The target is a (2Fe-2S) ferredoxin domain-containing protein from Nitrobacteraceae.

Target sequence: MPAPHPPRADRPYMTIMPPQSSPTIARPKRPPPVLICGKCLSRIDDGKKLKQALKAELKQRAVADGGKRAKLVTTGCLGICPKRAVVTASAATLGRGEYVLMEDRKDVADAMAALMPEEEA

Starting nanobody, numbered sequentially along its chain: DVQLVESGGGSVQAGGSLRLSCAASGKDFKELIFGWFRQAPGKEREGVAAGSSYSPRPYYADSVKGRFTVSLDNAENTVYLQMNSLKPEDTALYYCAAVPAYDDDDDDDYSNYYWGQGTQVTVSS

Backbone model:
């Protein structure tokens, strides 16, 4: 009869016990990677130039900050198969369950704003 | 090989303005990303601003946003930094830098940067 808290199902639950051991954790200063679907790139005209433009934009952001560029990592299928767009993602967008689609190089600036939003208080 | 020559530094009172110029040669201007960096005595070199001739979106360090503007002149192969509302904290040696927008290596330490000699900016209170 003790009422549990109404909360969600348990926090990813360590119901059972403390962890047997902790993994080694790395905390690099480089921003988390940006993901880009390789299959999408191969499907569109000028996919190589689109990838280059996104990488250059990531570099341009990093130059202004004097920091390291986020790696642009080519992945396999991300589960979204647009005919004429390239699927991208970042830590920020994946945290929201969102993906950013680009059709060509003119989309890169808007995609960057979504993939790596400016810090907000 | 890229050569960068800065000019336009000098002394100014707080609240004043200066415009720095960086003349670039040696590679296609449209294939480079340009950055402005600064280093005050006893401090690490820091990024200030970045831009390129083919991207309309420059980026700025938080400390200079709204006060500094990067612009590029493709015909003169020159990058500018317009510095308004200058503060004593802006006193530093300012460097122009360039890096290829497309490199074959996904280098994560910017080892292929080209640097100018620097131009001194001094802002007195």
């Amino acid at each position: 009869m003790p009422a549990p808290h109404p909360p969600r199902a348990d926090r990813p639950y360590m119901t059972i016990m403390p962890p047997q051991s902790s993994p080694t954790i790395a905390r690099p200063k480089r921003p988390p990677p940006v993901l880009i679907c390789g299959k999408c790139l191969s499907r569109i005209d000028d996919g190589k130039k689109l990838k280059q433009a996104l990488k250059a934009e990531l570099k341009q952001r990093a130059v202004a900050d004097g920091g390291k560029r986020a790696k642009l990592v080519t992945t396999g299928c991300l589960g979204i198969c647009p005919k004429r767009a390239v699927v991208t993602a970042s830590a920020a967008t994946l945290g929201r369950g969102e993906y950013v689609l680009m059709e060509d190089r003119k989309d890169v600036a808007d995609a960057m704003a979504a993939l790596m939003p400016e810090e907000e208080a | 090989d890229v050569q960068l020559v800065e000019s336009g530094g000098g002394s100014v009172q707080a609240g004043g303005s200066l415009r720095l110029s960086c003349a670039a040669s040696g590679k296609d201007f449209k294939e480079l990303i340009f950055g402005w960096f600064r280093q005050a005595p006893g401090k690490e070199r820091e990024g200030v601003a970045a831009g390129s001739s083919y991207s309309p979106r420059p980026y700025y360090a938080d400390s200079v946003k709204g006060r500094f503007t990067v612009s590029l002149d493709n015909a003169e192969n020159t990058v500018y930094l317009q510095m308004n509302s200058l503060k004593p904290e802006d006193t530093a040696l300012y460097y122009c830098a360039a890096v290829p927008a497309y490199d074959d290596d996904d280098d994560d330490d910017y080892s292929n940067y080209y640097w100018g000699q620097g131009t001194q900016v001094t802002v007195s209170s």

Nothing here is measured: every structure and every effect on binding is a computed prediction.

## Variant 1: A101D, D106V, D108L

We begin with three mutations in the binder's CDR3, A101D, D106V and D108L, which together are predicted to diminish binding greatly. In the starting design, A101 only grazes target A56 and K59, D106 makes a backbone hydrogen bond to target K71, and D108 forms a salt bridge with target R30. The variant cannot be placed reliably on the target, so we have no new contacts to examine, and we cannot blame any single mutation. We keep the starting design.

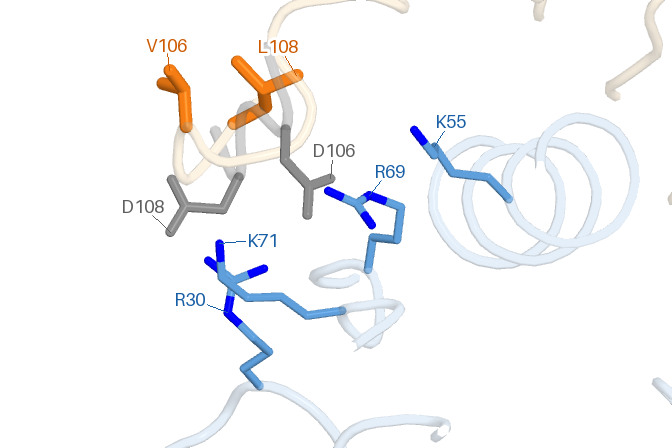
Binder mutations D106V and D108L with target R30, K55, R69 and K71; old side chains are gray, new ones orange and target residues blue. Here and below, any dashes link polar atoms that lie close in one sampled model; only those that persist from model to model count as bonds in the text.

## Variant 2: A50L

Next comes A50L in CDR2, and it is expected to hurt badly. The binder's alanine nestles against Q60, V63 and A64 on a target helix. With leucine, no convincing bound arrangement emerges, probably because the space that fits a methyl group cannot take a bulky, branched side chain. The starting design remains the running best.

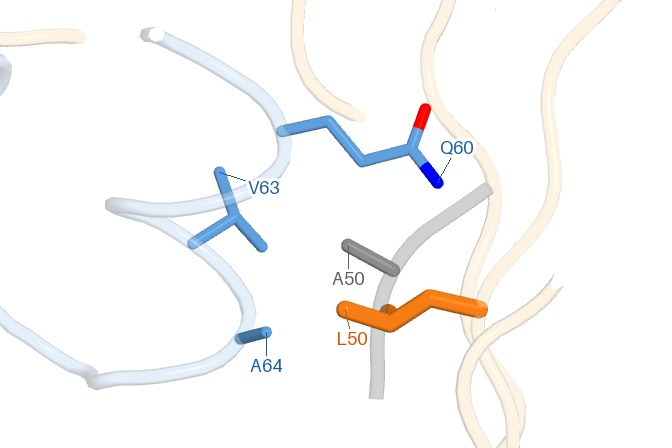
Binder mutation A50L beside target Q60, V63 and A64.

## Variant 3: R57M, Y102N, Y110N

This variant combines R57M in CDR2 with Y102N and Y110N in CDR3, and is predicted to bind more weakly. Methionine keeps the backbone hydrogen bond to target Q60 but loses the bond that arginine makes to the backbone of target A109. Binder N102 still rests against target Q52, while N110 gives up the tyrosine's faint touch on target G67. Binder Y59 also trades packing against target E57 for A64. The lost arginine bond is a plausible cost, though it is not tested alone. We discard all three.

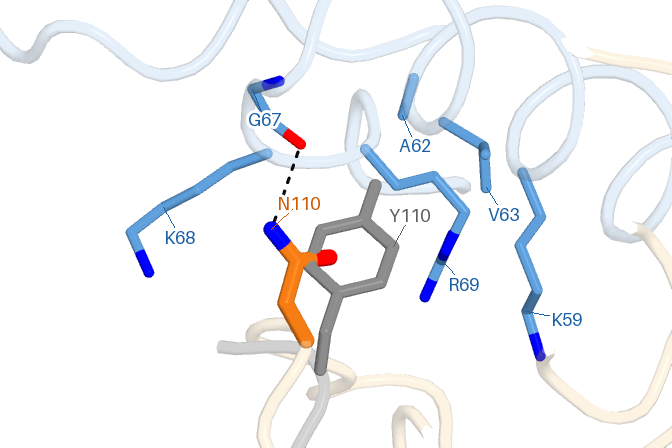
Binder mutation Y110N with target K59, A62, V63, G67, K68 and R69.

## Variant 4: S52F

Now take S52F, in CDR2: it is predicted to boost binding greatly. Serine hydrogen-bonds to target Q60, whereas phenylalanine lies against that residue. The glutamine still has a polar partner, because binder S55 now bonds to it. Binder Y59 also gains packing against target M112, although framework D62 comes near the like-charged target E119. The likely lesson is that this stretch of helix rewards being covered by a broad, nonpolar ring. This variant becomes the running best.

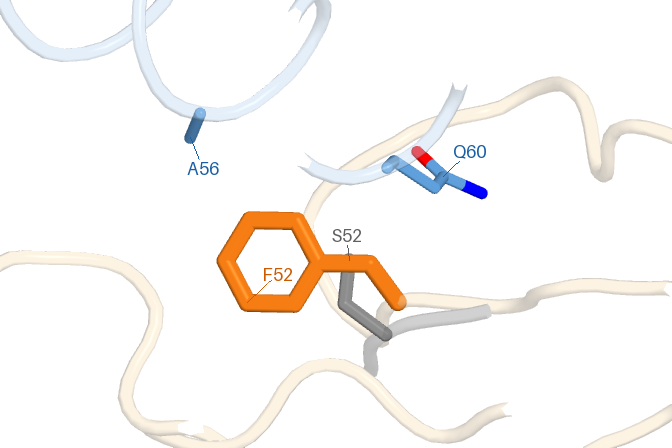
Binder mutation S52F next to target A56 and Q60.

## Variant 5: Y54G, P58S, Y110L

On top of that we add Y54G and P58S in CDR2 and Y110L in CDR3, and the result is expected to be a stronger binder. Binder position 54 has no lasting target contact before or after, and position 58 only brushes target Q60 either way. Leucine at 110 keeps the packing against target G66 but loses the tyrosine's hydrogen bond to that residue's backbone. The bond from binder S55 to target Q60 also goes.

Framework K65 is no longer close to target R61, which may ease repulsion between positive charges. Otherwise the contacts do little to explain the gain. All three mutations pass into the running best as a group.

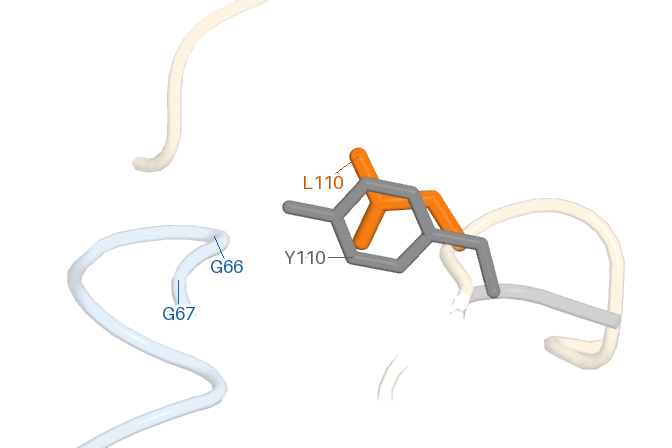
Binder mutation Y110L near target G66 and G67.

## Variant 6: D105N

D105N removes a negative charge from CDR3 and is predicted to be neutral. Both residues hydrogen-bond to target R69 through their own backbone, which probably explains why the side-chain charge matters little. We stay with D105.

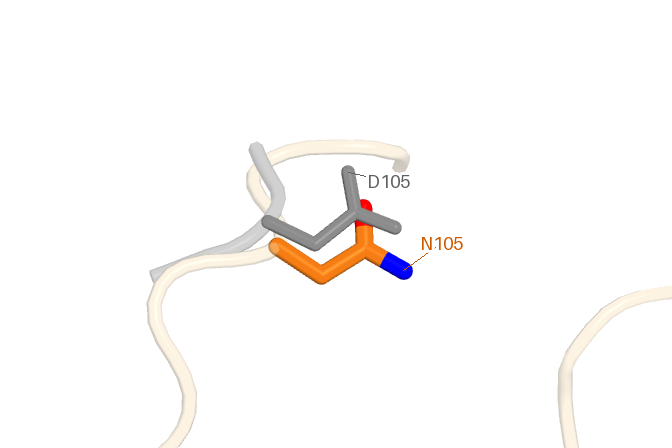
Binder mutation D105N, with no target residue near enough to be drawn.

## Variant 7: G51T

With G51T in CDR2, predicted binding is essentially unchanged. Threonine, like glycine, only skims target Q60. Packing is lost between binder Y59 and target M112, and between binder L110 and target G66, apparently at little cost. The running best keeps its glycine.

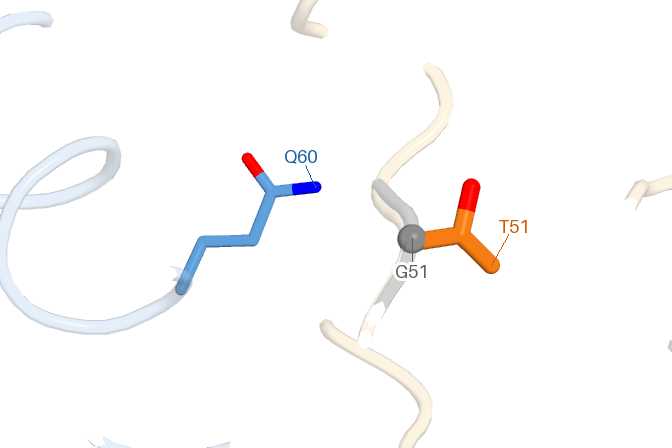
Binder mutation G51T alongside target Q60.

## Variant 8: A50S, D104K, Y113L

Here A50S in CDR2 joins D104K and Y113L in CDR3, a set expected neither to help nor to hurt. Serine preserves alanine's packing against target Q60, V63 and A64 and hydrogen-bonds to the Q60 backbone. That fits the idea that binder position 50 needs to be small.

In CDR3, position 104 loses a marginal contact with target K55, and position 113 lets go of target V63, while binder L110 picks up target A62 and V63. Hydrogen bonds from binder V48 to target A64 and from binder D108 to target R69 disappear. Gains and losses may be cancelling, and we carry none of these mutations forward.

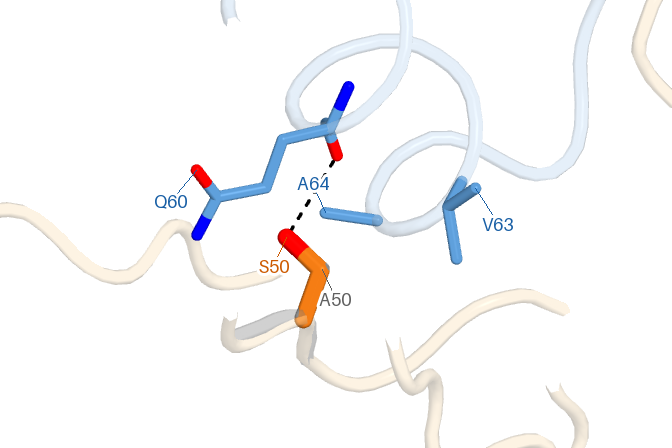
Binder mutation A50S among target Q60, V63 and A64.

## Variant 9: Y59F

Y59F removes a single hydroxyl from CDR2, and the variant is predicted to bind far more weakly. The tyrosine hydrogen-bonds to target E57 and lies against target E57, Q60, R61 and M112. Phenylalanine retains all that packing except M112, but cannot make the hydrogen bond. Binder S55 loses its own bond to target E57, and binder R57 ends up near the positive target R61. We can infer that the target's glutamate needs hydrogen-bond donors, which a bare ring cannot supply. Tyrosine stays.

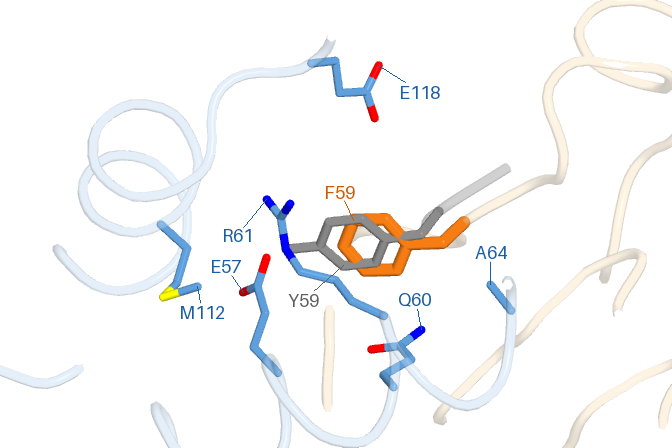
Binder mutation Y59F with target E57, Q60, R61, A64, M112 and E118.

## Variant 10: G51Y

G51Y puts a large ring into CDR2, with no appreciable effect on predicted binding. Even tyrosine hardly reaches target Q60, and the same packing contacts of binder Y59 and L110 drop out as with threonine. Position 51 seems to tolerate size without putting it to use, so the running best is unchanged.

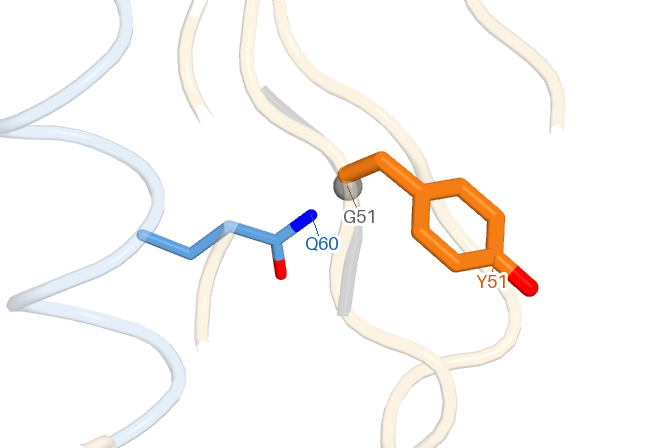
Binder mutation G51Y beside target Q60.

## Variant 11: D108L

Now D108L appears on its own, and it is predicted to be beneficial. This CDR3 aspartate has a salt bridge to target R30, packing against target K68 and R69, and a hydrogen bond to the R69 backbone. Leucine instead leans on target K59 and R69. Remember that lysine and arginine have long hydrocarbon stems, which can suit a nonpolar neighbor.

Meanwhile, binder D106 takes up a salt bridge and a backbone hydrogen bond with target R30, and binder D105 gains a backbone bond to target K59. These gains seem to outweigh the lost contacts of binder V48 with target A64 and binder L110 with target G66. D108L joins the running best. Notice that it was also in variant 1, whose outcome probably reflects the accompanying mutations or the different background.

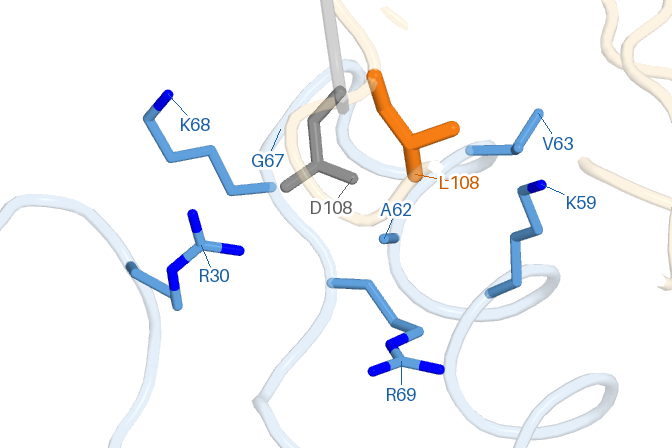
Binder mutation D108L with target R30, K59, A62, V63, G67, K68 and R69.

## Variant 12: F52D

Back in CDR2, F52D is predicted to be strongly deleterious. The phenylalanine covers target A56 and Q60, while aspartate offers just a backbone hydrogen bond to Q60. Binder A50 and R57 lose their backbone bonds to target Q60, as does binder D105 to target K59. Replacing the ring with a short, charged group appears to unsettle the fit along the helix. We keep F52.

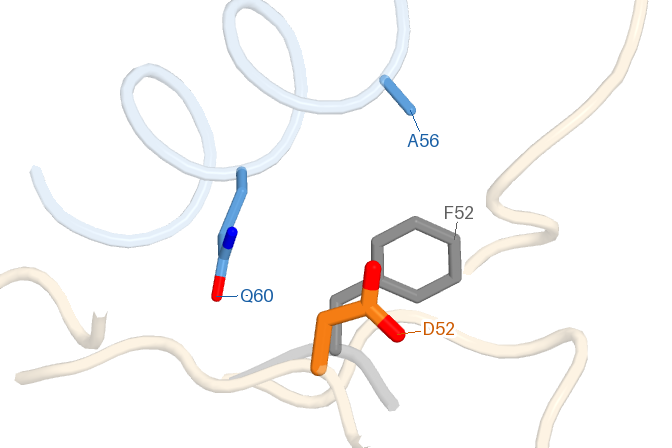
Binder mutation F52D next to target A56 and Q60.

## Variant 13: Y59F

We revisit Y59F, now with L108 in the binder, and it is again expected to hurt severely. The ring still meets target Q60 and R61, but loses target M112 and both the hydrogen bond and the packing with target E57. Binder S55 gains a bond to target Q60, yet CDR3 loses links to target K59, R30 and R69. The hydroxyl appears important in both backgrounds, and the running best stands.

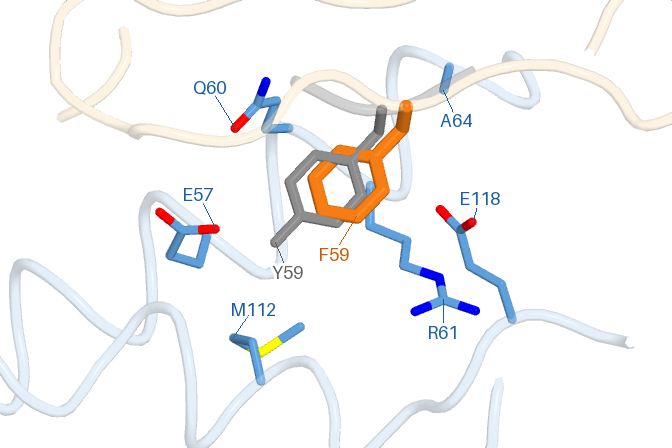
Binder mutation Y59F amid target E57, Q60, R61, A64, M112 and E118.

## Variant 14: Y59S

Y59S swaps the tyrosine for a short polar side chain and is predicted to diminish binding. Serine hydrogen-bonds to target Q60 and touches target R61, giving up E57 and M112. Binder R57 gains a salt bridge with target D110, but binder F52 stops packing against target Q60, and several hydrogen bonds rearrange. A hydroxyl alone seems insufficient without the ring to position it. We retain Y59.

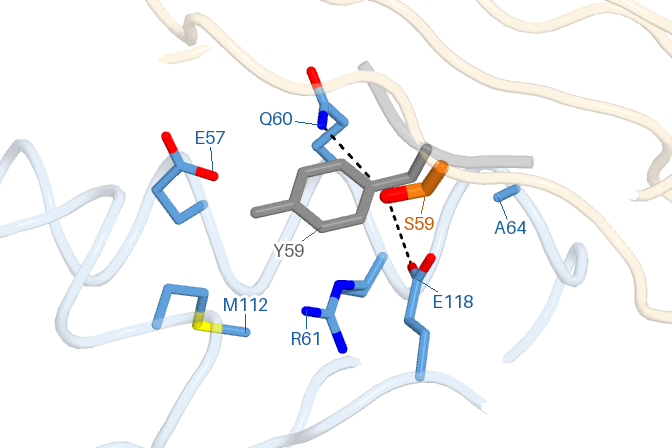
Binder mutation Y59S with target E57, Q60, R61, A64, M112 and E118.

## Variant 15: Y59N

The Y59N variant is expected to be a weaker binder than the running best. Asparagine hydrogen-bonds to target Q60 and E118 and rests on target R61, again missing E57 and M112. Salt bridges form from binder R57 to target D110 and from binder D107 to target K71, while binder F52 loses target A56. Both polar replacements cost less than phenylalanine, perhaps because their new hydrogen bonds partly compensate. The tyrosine remains.

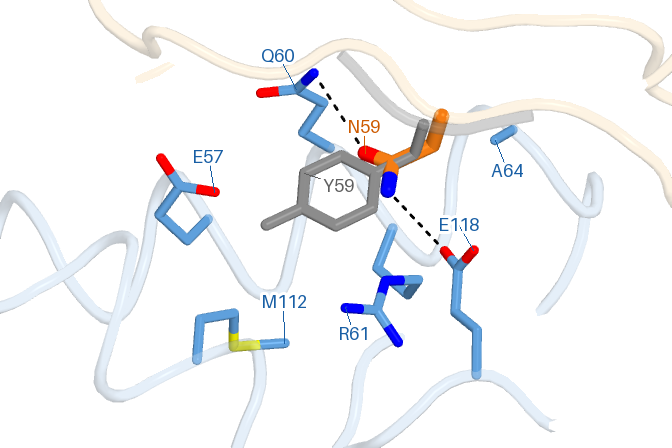
Binder mutation Y59N near target E57, Q60, R61, A64, M112 and E118.

## What the target asks of a binder

The overall best is variant 11, which carries S52F, Y54G, P58S, D108L and Y110L. It is predicted to bind much more tightly than the starting design, with a confidently modelled interface.

Final sequence: DVQLVESGGGSVQAGGSLRLSCAASGKDFKELIFGWFRQAPGKEREGVAAGFSGSPRSYYADSVKGRFTVSLDNAENTVYLQMNSLKPEDTALYYCAAVPAYDDDDDLDLSNYYWGQGTQVTVSS

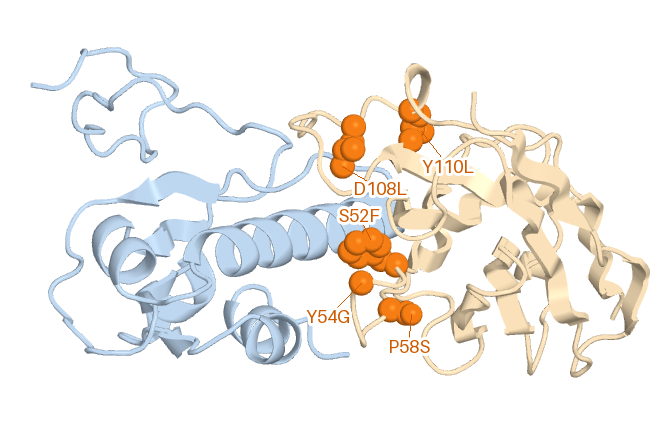
The whole final complex, with the target pale blue, the binder pale orange and side chains that differ from the start as orange spheres.

The predictions favor a close fit between CDR2 and the target helix spanning A56 to A64. In the binder, that means a small residue at 50, a nonpolar ring at 52, and tyrosine at 59, which combines broad packing with a hydrogen bond to target E57. Binder S55 bonds to the same glutamate, R57 reaches the backbone of target A109, and binder I33, F37 and Y113 gather around target V63.

In CDR3, the predictions favor acidic residues alongside a nonpolar one. Binder D103, D106 and D107 pair with the target's basic K59, R30, K68, R69 and K71, although none of these aspartates is tested alone, and leucine is preferred to aspartate at 108. The substitutions tried at binder positions 51 and 105 offer no predicted gain. The changes to avoid, according to the predictions, are bulk at 50, a short acidic side chain at 52, and any loss of the tyrosine at 59, especially one that leaves the ring without its hydroxyl.